The target was a DUF1643 domain-containing protein from Bacillales: MFDSSSELDCKYRYLLKCDWDISLPKVTFVMLNPSVADTNICDPTLSRCINYAKKWGYGGINAVNLFAYISTDPKQLKKKTDPVGKLNDKYIIEAVEDSKLVVFAWGTEYGKLNNRNRKVVALLKTYKPHCLKKTKDGDPSHPLYLSKDLTPISY

The starting design was an 88-residue minibinder: MSEAERRGRERIAANPEAQRERMAREAAALFPNFEVYIFVDESPGRPPSLEAVIHPASPRATREEARELEEALAAGGVDWIIAPRAPR

The two are predicted to dock like this:
């Protein structure tokens, strides 16, 4: 691991960066919501994303989320008045502009809350998003427990 | 907030899907150089609202037209408008 950093606002994490080779391009992963507030990289989901990016020949990741609200329990997103966070779309756009590949990975159930998945798909339509795998309902699969040898497919 | 914007927000709160559909249709008719995506937002603790994402759909799209579209959507009560890639 070369460097990592995060963008925090008390109850929200908008962006987490992990770089290991600044001479190589970066991947943005768009996940559901952060489960931890800081740059602690013991997170198994983040570790899987880093390993995918390394295998694909990238030098860093930007981790962003449909909802920036920090919670280990995604059911809490339904109770929050603003689970997205006021700055989240700004950081998503900045992350994808800093990347050569965008991978959606928010999973099956909670991304549809308030049409958030559809809003982000519309927001990022020109960035040619990818995913690791699609579920039968068309959602981009969460990275945990997928094969370690997947390559990105068009979303 | 202007009086038009307030009235628009009241119409949206009363029937958000009908207003989403009407405003999407009107935006497509008046601003053909843009693609406009409009979404209902039903967050807990506040009335239904609309959000929009706009993209240029033609090389003829201009920054002035983008501002006009944004102003029209805001005047109609749209709460949040995003233009990730503005025209040149």
């Amino acid at each position: 691991m070369f460097d990592s950093s995060s963008e925090l606002d008390c109850k929200y994490r908008y962006l987490l960066k992990c770089d290991w080779d600044i001479s190589l391009p970066k991947v943005t992963f768009v996940m559901l919501n952060p489960s931890v507030a800081d740059t602690n990289i013991c997170d198994p989901t983040l570790s899987r994303c880093i390993n995918y990016a390394k295998k694909w020949g990238y030098g860093g990741i930007n981790a962003v989320n449909l909802f920036a609200y920090i919670s280990t329990d995604p059911k809490q997103l339904k109770k929050k008045t603003d689970p997205v966070g006021k700055l989240n779309d700004k950081y998503i756009i900045e992350a994808v502009e800093d990347s050569k590949l965008v991978v959606f990975a928010w999973g099956t159930e909670y991304g549809k809350l308030n049409n958030r998945n559809r809003k982000v798909v519309a927001l990022l339509k020109t960035y040619k998003p990818h995913c690791l795998k699609k579920t039968k309902d068309g959602d981009p699969s969460h990275p945990l427990y997928l094969s370690k040898d997947l390559t990105p497919i068009s979303y | 907030m202007s009086e038009a914007e307030r009235r628009g927000r009241e119409r949206i709160a009363a029937n958000p899907e009908a207003q989403r559909e009407r405003m999407a249709r009107e935006a497509a008719a008046l601003f053909p150089n843009f693609e406009v995506y409009i979404f209902v937002d039903e967050s807990p603790g506040r009335p239904p609202s609309l959000e929009a994402v706009i993209h240029p759909a033609s090389p003829r799209a201009t920054r002035e037209e983008a501002r006009e579209l944004e102003e029209a959507l805001a005047a109609g009560g749209v709460d949040w408008i995003i233009a990730p890639r503005a025209p040149r």

The site was largely helical. It included a basic stretch of the target (R118, K119, K125), nonpolar side chains (I93, A122, L123) and the polar loop residues N114 and N115. The binder faced it with three strands and their adjoining loops. Structures and effects on binding were all computed, and none was measured in an experiment. Each design was made from the template, meaning the best design so far, and compared with it.

## Design 1: R46F

R46F ranked worse than the starting design. The binder's R46 lay in a loop and only grazed the target's T81, yet with phenylalanine there the complex could not be modelled with confidence. An aromatic ring may have been a poor fit for this polar edge, but so faint a contact explained little.

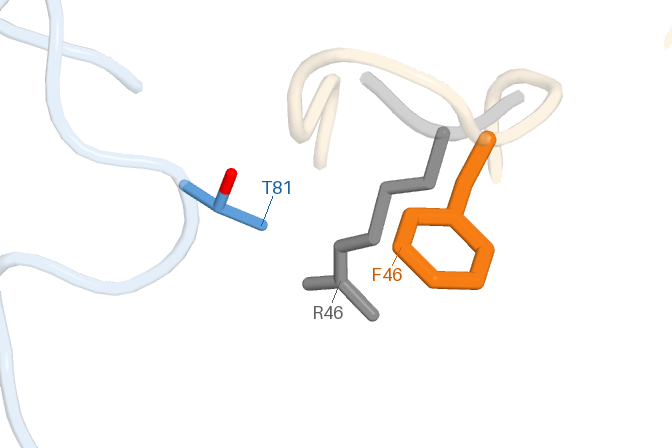
R46F beside the target's T81, with the old side chain in gray, the new one in orange and target residues in blue. Here and below, any dashes link polar atoms that lie close in one sampled model; the text follows the consensus of the predictions, so the two can differ.

## Design 2: V53W

V53W was predicted to impair binding severely. V53, on the binder's second strand, had rested against the target's A122, and the tryptophan variant had no reliable placement. Valine against alanine makes a close fit, which probably left no room for an indole ring.

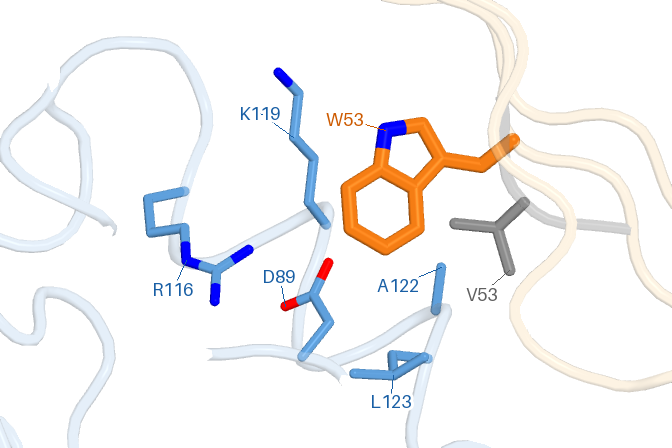
V53W with the target's D89, R116, K119, A122 and L123.

## Design 3: V40P

V40P ranked about level with the template, which remained the starting design. On the binder's first strand, V40 had formed a backbone hydrogen bond with the target's N115. Proline lost it and only brushed N114, N115 and K119. Meanwhile the binder's R46 settled against the target's T81, which may have offset the loss.

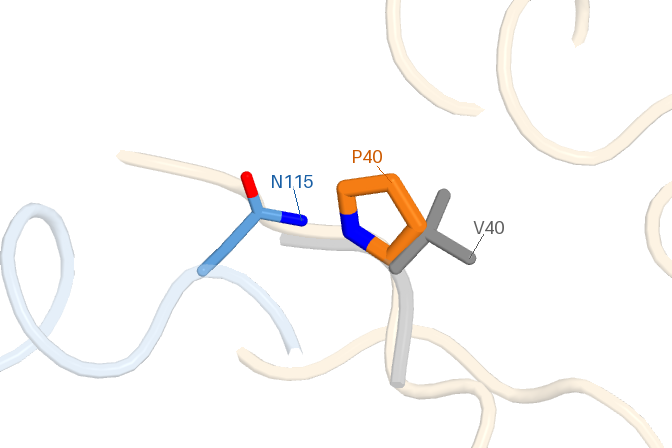
V40P beside the target's N115.

## Design 4: P44V/R85L

P44V/R85L left predicted binding essentially unchanged and was not kept. Valine at binder position 44, like proline, barely reached the target's K78, K80 and T81. The binder's R85 had formed a salt bridge with the target's E97 and had both hydrogen-bonded to and packed against Y127, whereas leucine merely skimmed T126. Unless the valine compensated, the arginine's interactions were worth less than their appearance suggested.

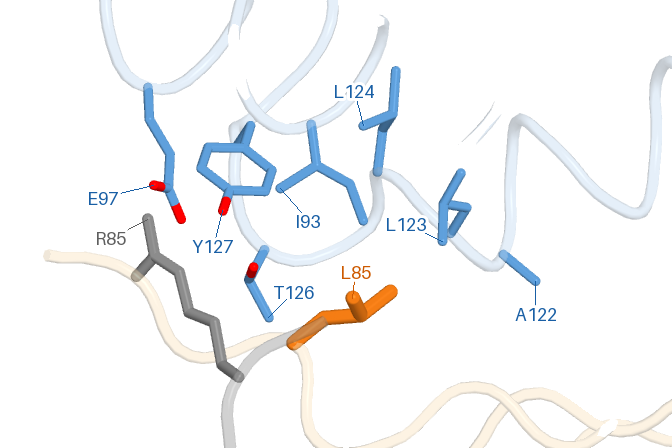
R85L with the target's I93, E97, L123, T126 and Y127 among the surrounding residues.

## Design 5: S49R/I82L

S49R/I82L ranked far better and became the template. Neither serine nor arginine at binder position 49 made lasting contact with the target. On the third strand, I82 had packed against the target's D89 and L123, while leucine only lightly touched I93.

The gains appeared elsewhere: the binder's F39 now packed on the target's N115, D41 on N114, and P44 on K79. The salt bridge from R85 to the target's E97 disappeared. This pattern suggested that the binder had reseated itself, although neither change could be credited alone.

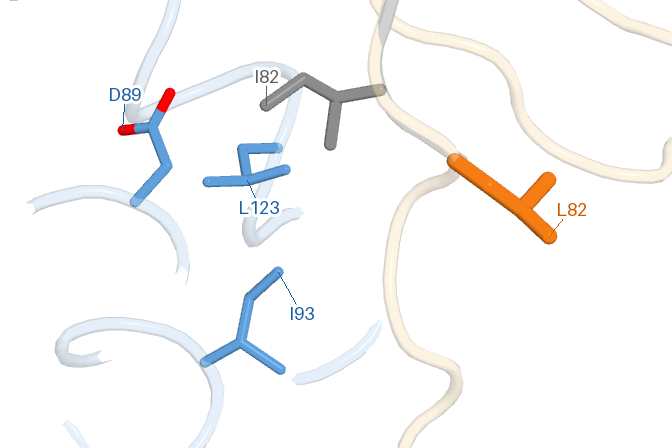
I82L with the target's D89, I93 and L123.

## Design 6: V40P

On the new template, V40P ranked far worse. The backbone hydrogen bond to the target's N115 was again lost, and this time neighboring interactions went too. The binder's F39 left N115, D41 stopped packing on N114, and S43 lost its hydrogen bond to the backbone of T81. New packing between the binder's L82 and the target's L123 did not make up the difference. The reseated interface seemed to depend more on the shape of this strand, which proline would constrain.

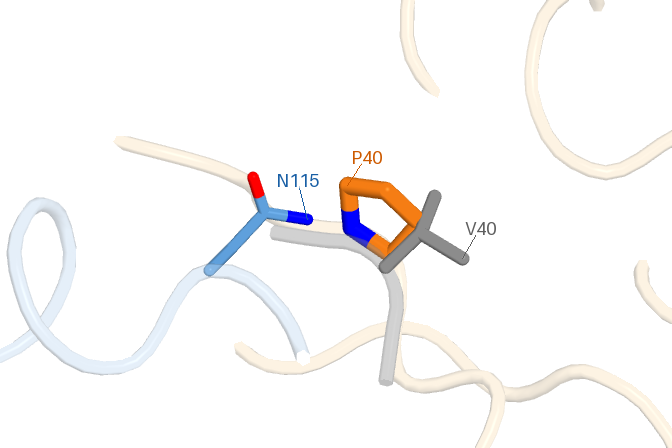
V40P and the target's N115.

## Design 7: E35L

E35L was predicted to impair binding. The binder's E35, on the first strand, had formed a salt bridge with the target's K125. Leucine, similar in size but uncharged, hardly touched that lysine, so the lost charge pairing was the likely cost.

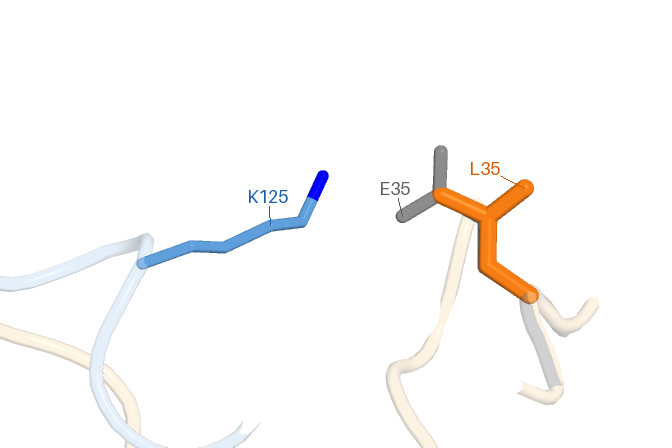
E35L next to the target's K125.

## Design 8: E26K

E26K was predicted to improve binding and joined S49R/I82L in the template. Position 26 lay in the binder's second helix, where neither residue had a persistent contact with the target. The charge reversal might have acted through the binder's own fold or through long-range electrostatics, but the contacts offered no explanation.

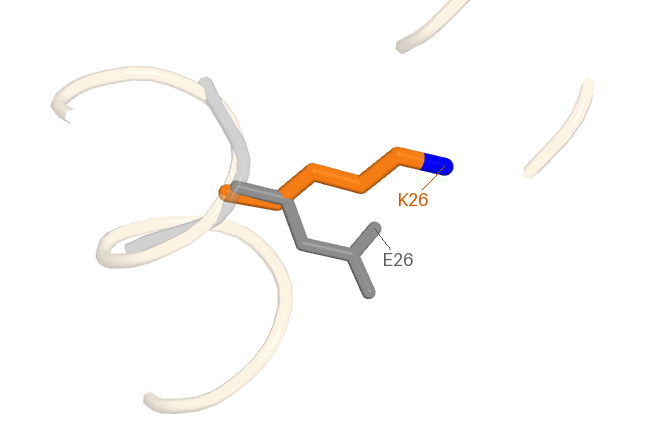
E26K, with no target residue near enough to be drawn.

## Design 9: R85F

R85F ranked far below the template. By this stage the binder's R85 held the target's Y127 through a backbone hydrogen bond, and phenylalanine kept no stable contact at all. The binder also lost the packing of A83 on the target's L123, D41 on N114 and P44 on K79, though E42 gained a backbone hydrogen bond to N114. The rigid ring may have displaced the loop and shifted the rest of the interface with it.

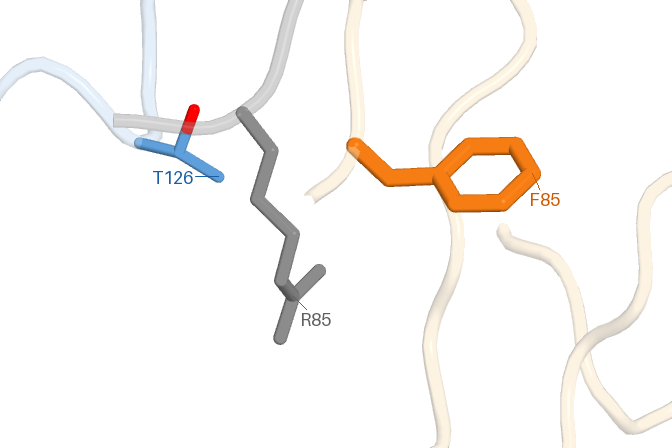
R85F near the target's T126.

## Design 10: R25E/R85P

R25E/R85P made little difference to the ranking and was not carried forward. Position 25, in the binder's second helix, stayed clear of the target with either residue. Proline at 85 preserved the backbone hydrogen bond to the target's Y127, suggesting that the arginine side chain was dispensable. The binder's A83 came away from L123, and P84 and A86 lost backbone hydrogen bonds to T126, at no evident net cost.

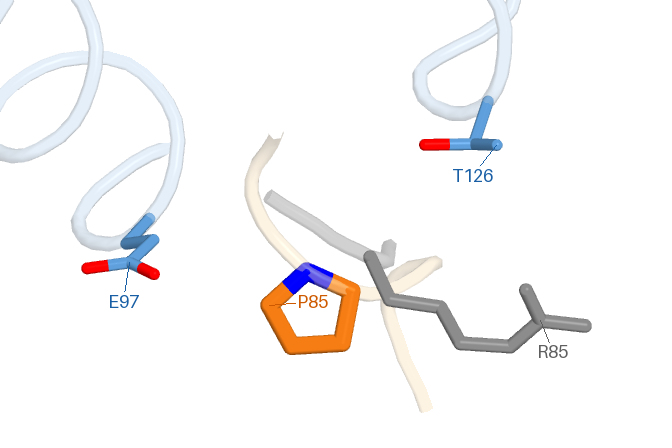
R85P with the target's E97 and T126.

## Design 11: E51V/H55F

With E51V/H55F, predicted binding fell sharply. Both positions lay on the binder's second strand. E51 had packed against the target's K119 and formed a salt bridge with it, while H55 had hydrogen-bonded to the backbone of A122 and leaned on K125. Neither new side chain could supply those polar interactions, and no trustworthy pose emerged. Either change, or both, could have been responsible.

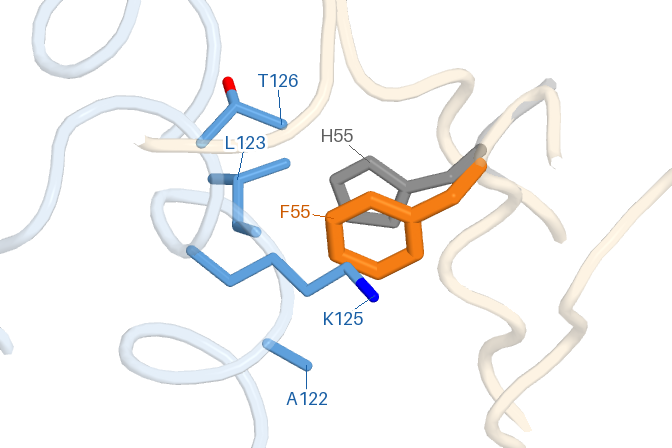
H55F, laid onto the earlier design's pose, with the target's A122, L123, K125 and T126.

## Design 12: F39I/D41K

F39I/D41K ranked far worse. The binder's F39 had spread across the target's N115, R118, K119 and A122, and D41 had packed against and hydrogen-bonded to N114. The variant's position on the target was uncertain. Isoleucine offered less surface than the ring, and lysine brought positive charge toward an already basic patch, but these possible causes could not be separated.

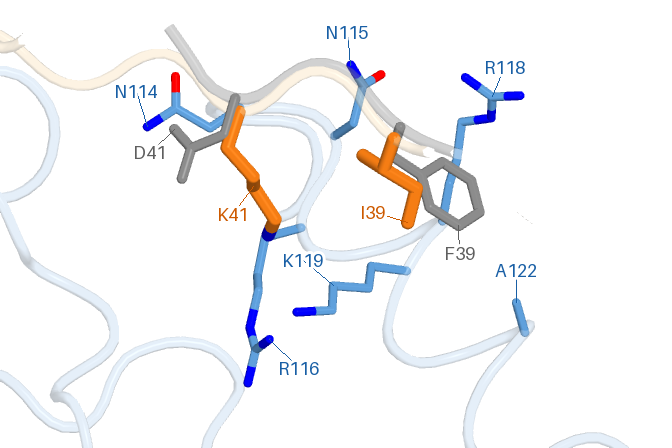
F39I/D41K, laid onto the earlier design's pose, with the target's N114, N115, R116, R118, K119 and A122.

## Design 13: F39W/R85W

F39W/R85W was predicted to impair binding greatly. Tryptophan at binder position 39 still lay on the target's N115, R118 and K119 but no longer on A122. At 85 it lost the hold on Y127, as phenylalanine had.

Elsewhere the binder gained a salt bridge from D41 to K119 and a backbone hydrogen bond from E42 to N114. However, Y37 stopped packing on K125, V53 left K119, and V40 lost its bond to N115. Since an aromatic at 85 had already been costly alone, the blame could not be assigned to F39W.

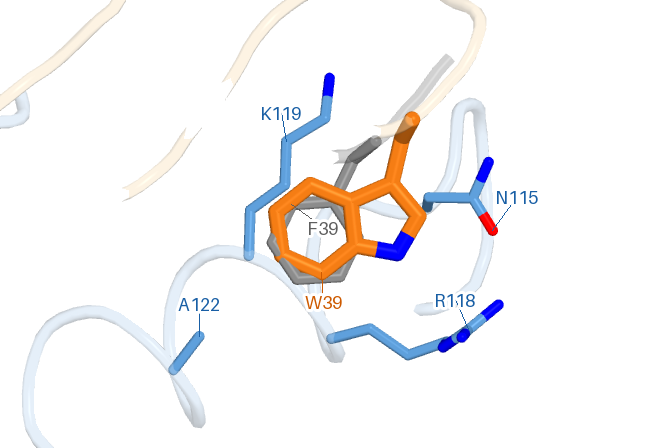
F39W with the target's N115, R118, K119 and A122.

## Design 14: R60D/R85P

R60D/R85P ranked about the same as the template, which stayed in place. The binder's loop position 60 did not engage the target before or after, and P85 again kept the backbone bond to the target's Y127. The binder lost hydrogen bonds from Y37 to K125 and from P84 to T126, along with A83's packing on L123, apparently without much penalty.

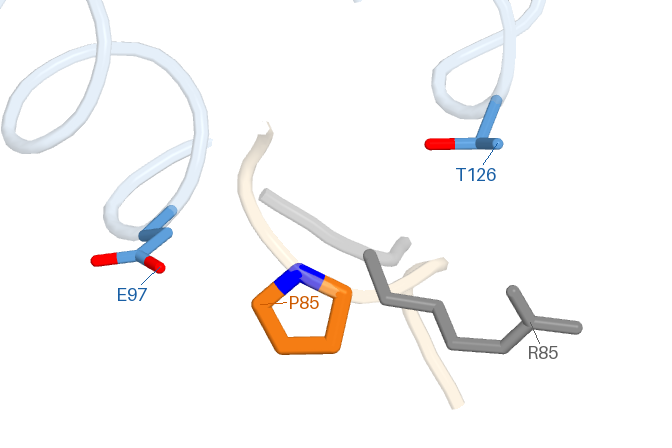
R85P alongside the target's E97 and T126.

## Design 15: V40P

V40P, now on the template containing E26K, ranked far worse. Here the backbone hydrogen bond to the target's N115 survived, and the only loss was the packing of the binder's P44 on K79. That bond therefore could not be the whole explanation at position 40. Strain in the strand was plausible, but the contacts did not account for so large a drop.

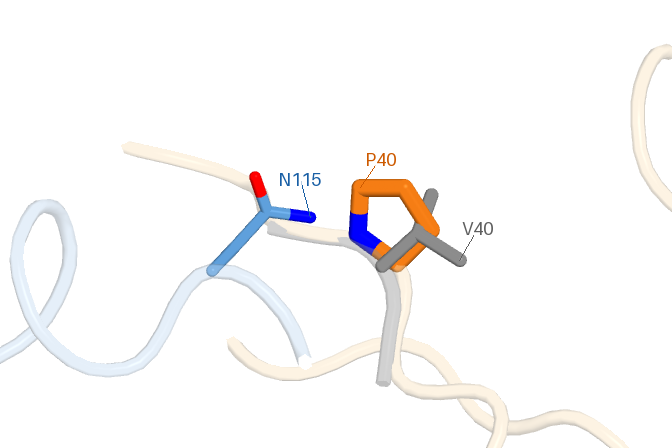
V40P shown with the target's N115.

## Design 16: Y37L/E51L

Y37L/E51L brought a large decline in predicted binding. The binder's Y37 had packed on the target's A122 and K125 and hydrogen-bonded to the latter, while E51 had paired with K119. With two leucines, no dependable complex was obtained. As in design 11, removing polar partners of the target's lysines went with a poor result, though E51 was again not changed alone.

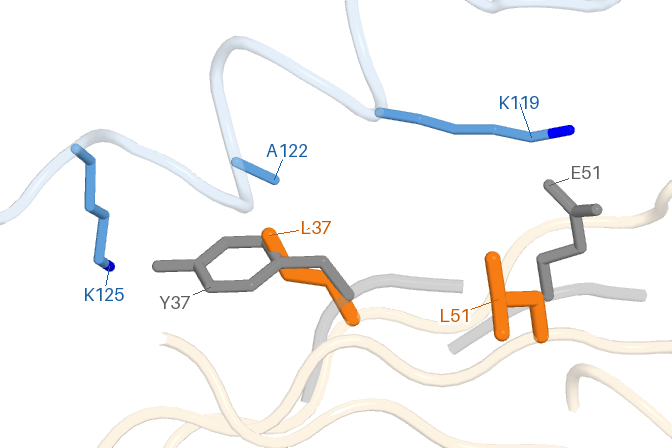
Y37L/E51L with the target's K119, A122 and K125.

## Design 17: R85P

R85P alone had no appreciable effect on predicted binding and was not adopted. The backbone bond to the target's Y127 persisted, while the binder's Y37, A83 and P84 lost the same contacts as in design 14. This confirmed that proline was tolerated here, and implied that R25E and R60D had also done little.

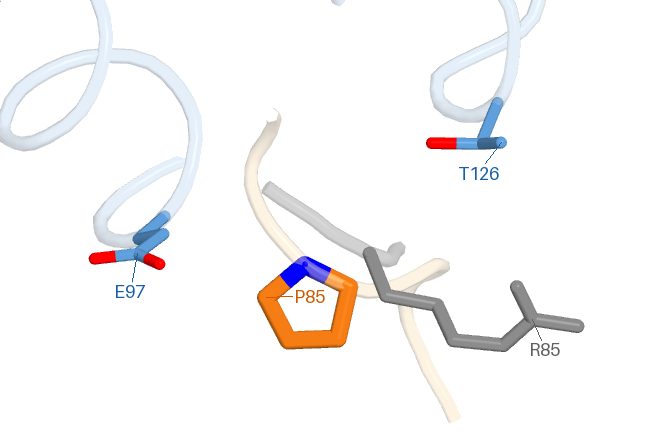
R85P near the target's E97 and T126.

## Design 18: A75E

A75E ranked on a par with the template and was not retained. Neither residue at this position in the binder's third helix made steady contact with the target, consistent with a surface that could accept an added charge.

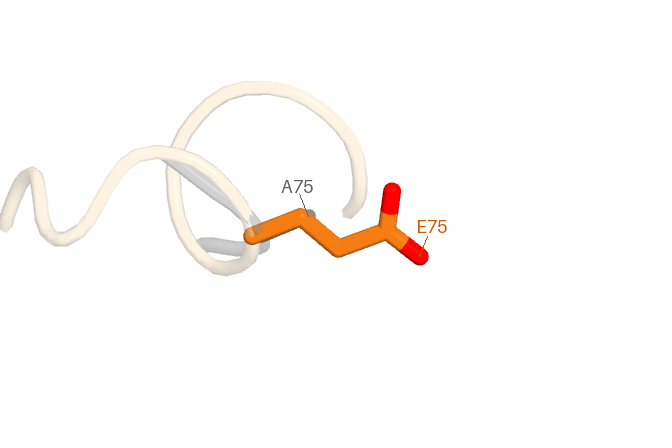
A75E, with no target residue within drawing range.

## The final design and the target's preferences

The best design overall was design 8, carrying E26K/S49R/I82L: MSEAERRGRERIAANPEAQRERMARKAAALFPNFEVYIFVDESPGRPPRLEAVIHPASPRATREEARELEEALAAGGVDWILAPRAPR

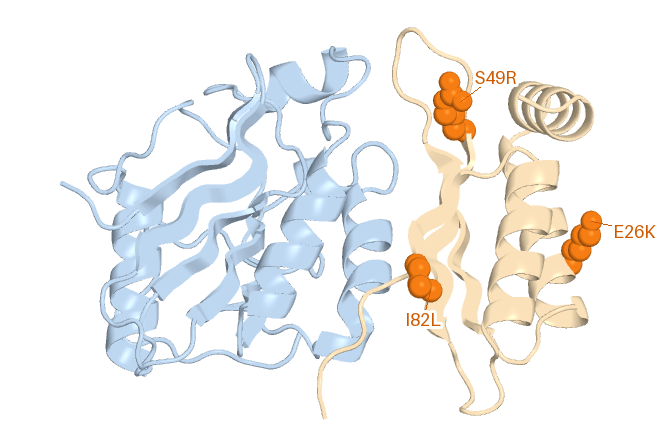
The final complex, with the target in pale blue, the binder in pale orange and the side chains that differ from the start as orange spheres.

It ranked far better than the start, and its interface was predicted with confidence. The gains came from positions with little or no direct contact in the improved designs. The binder's I81 now packed on the target's D89, I93 and L123, much as I82 once had, and the loop from A83 to P87 lay along L123, T126 and Y127.

The predictions favored a binder whose strands met the target's lysines with acidic or polar side chains: E35 and Y37 at K125, E51 at K119, and H55 by K125 and the backbone of A122. They also favored keeping F39 across the target's N115 to A122 stretch, D41 at N114, and a compact valine at 53 against A122. Of these, only E35 and V53 were tested singly, so the case for the others rested on paired changes.

At binder position 85, backbone contact seemed to matter most, and arginine or proline served about equally. The changes to avoid, by these predictions, were aromatics at 85 or 46, tryptophan at 53, proline at 40 in the improved interface, and nonpolar replacements for the partners of the target's K119 and K125.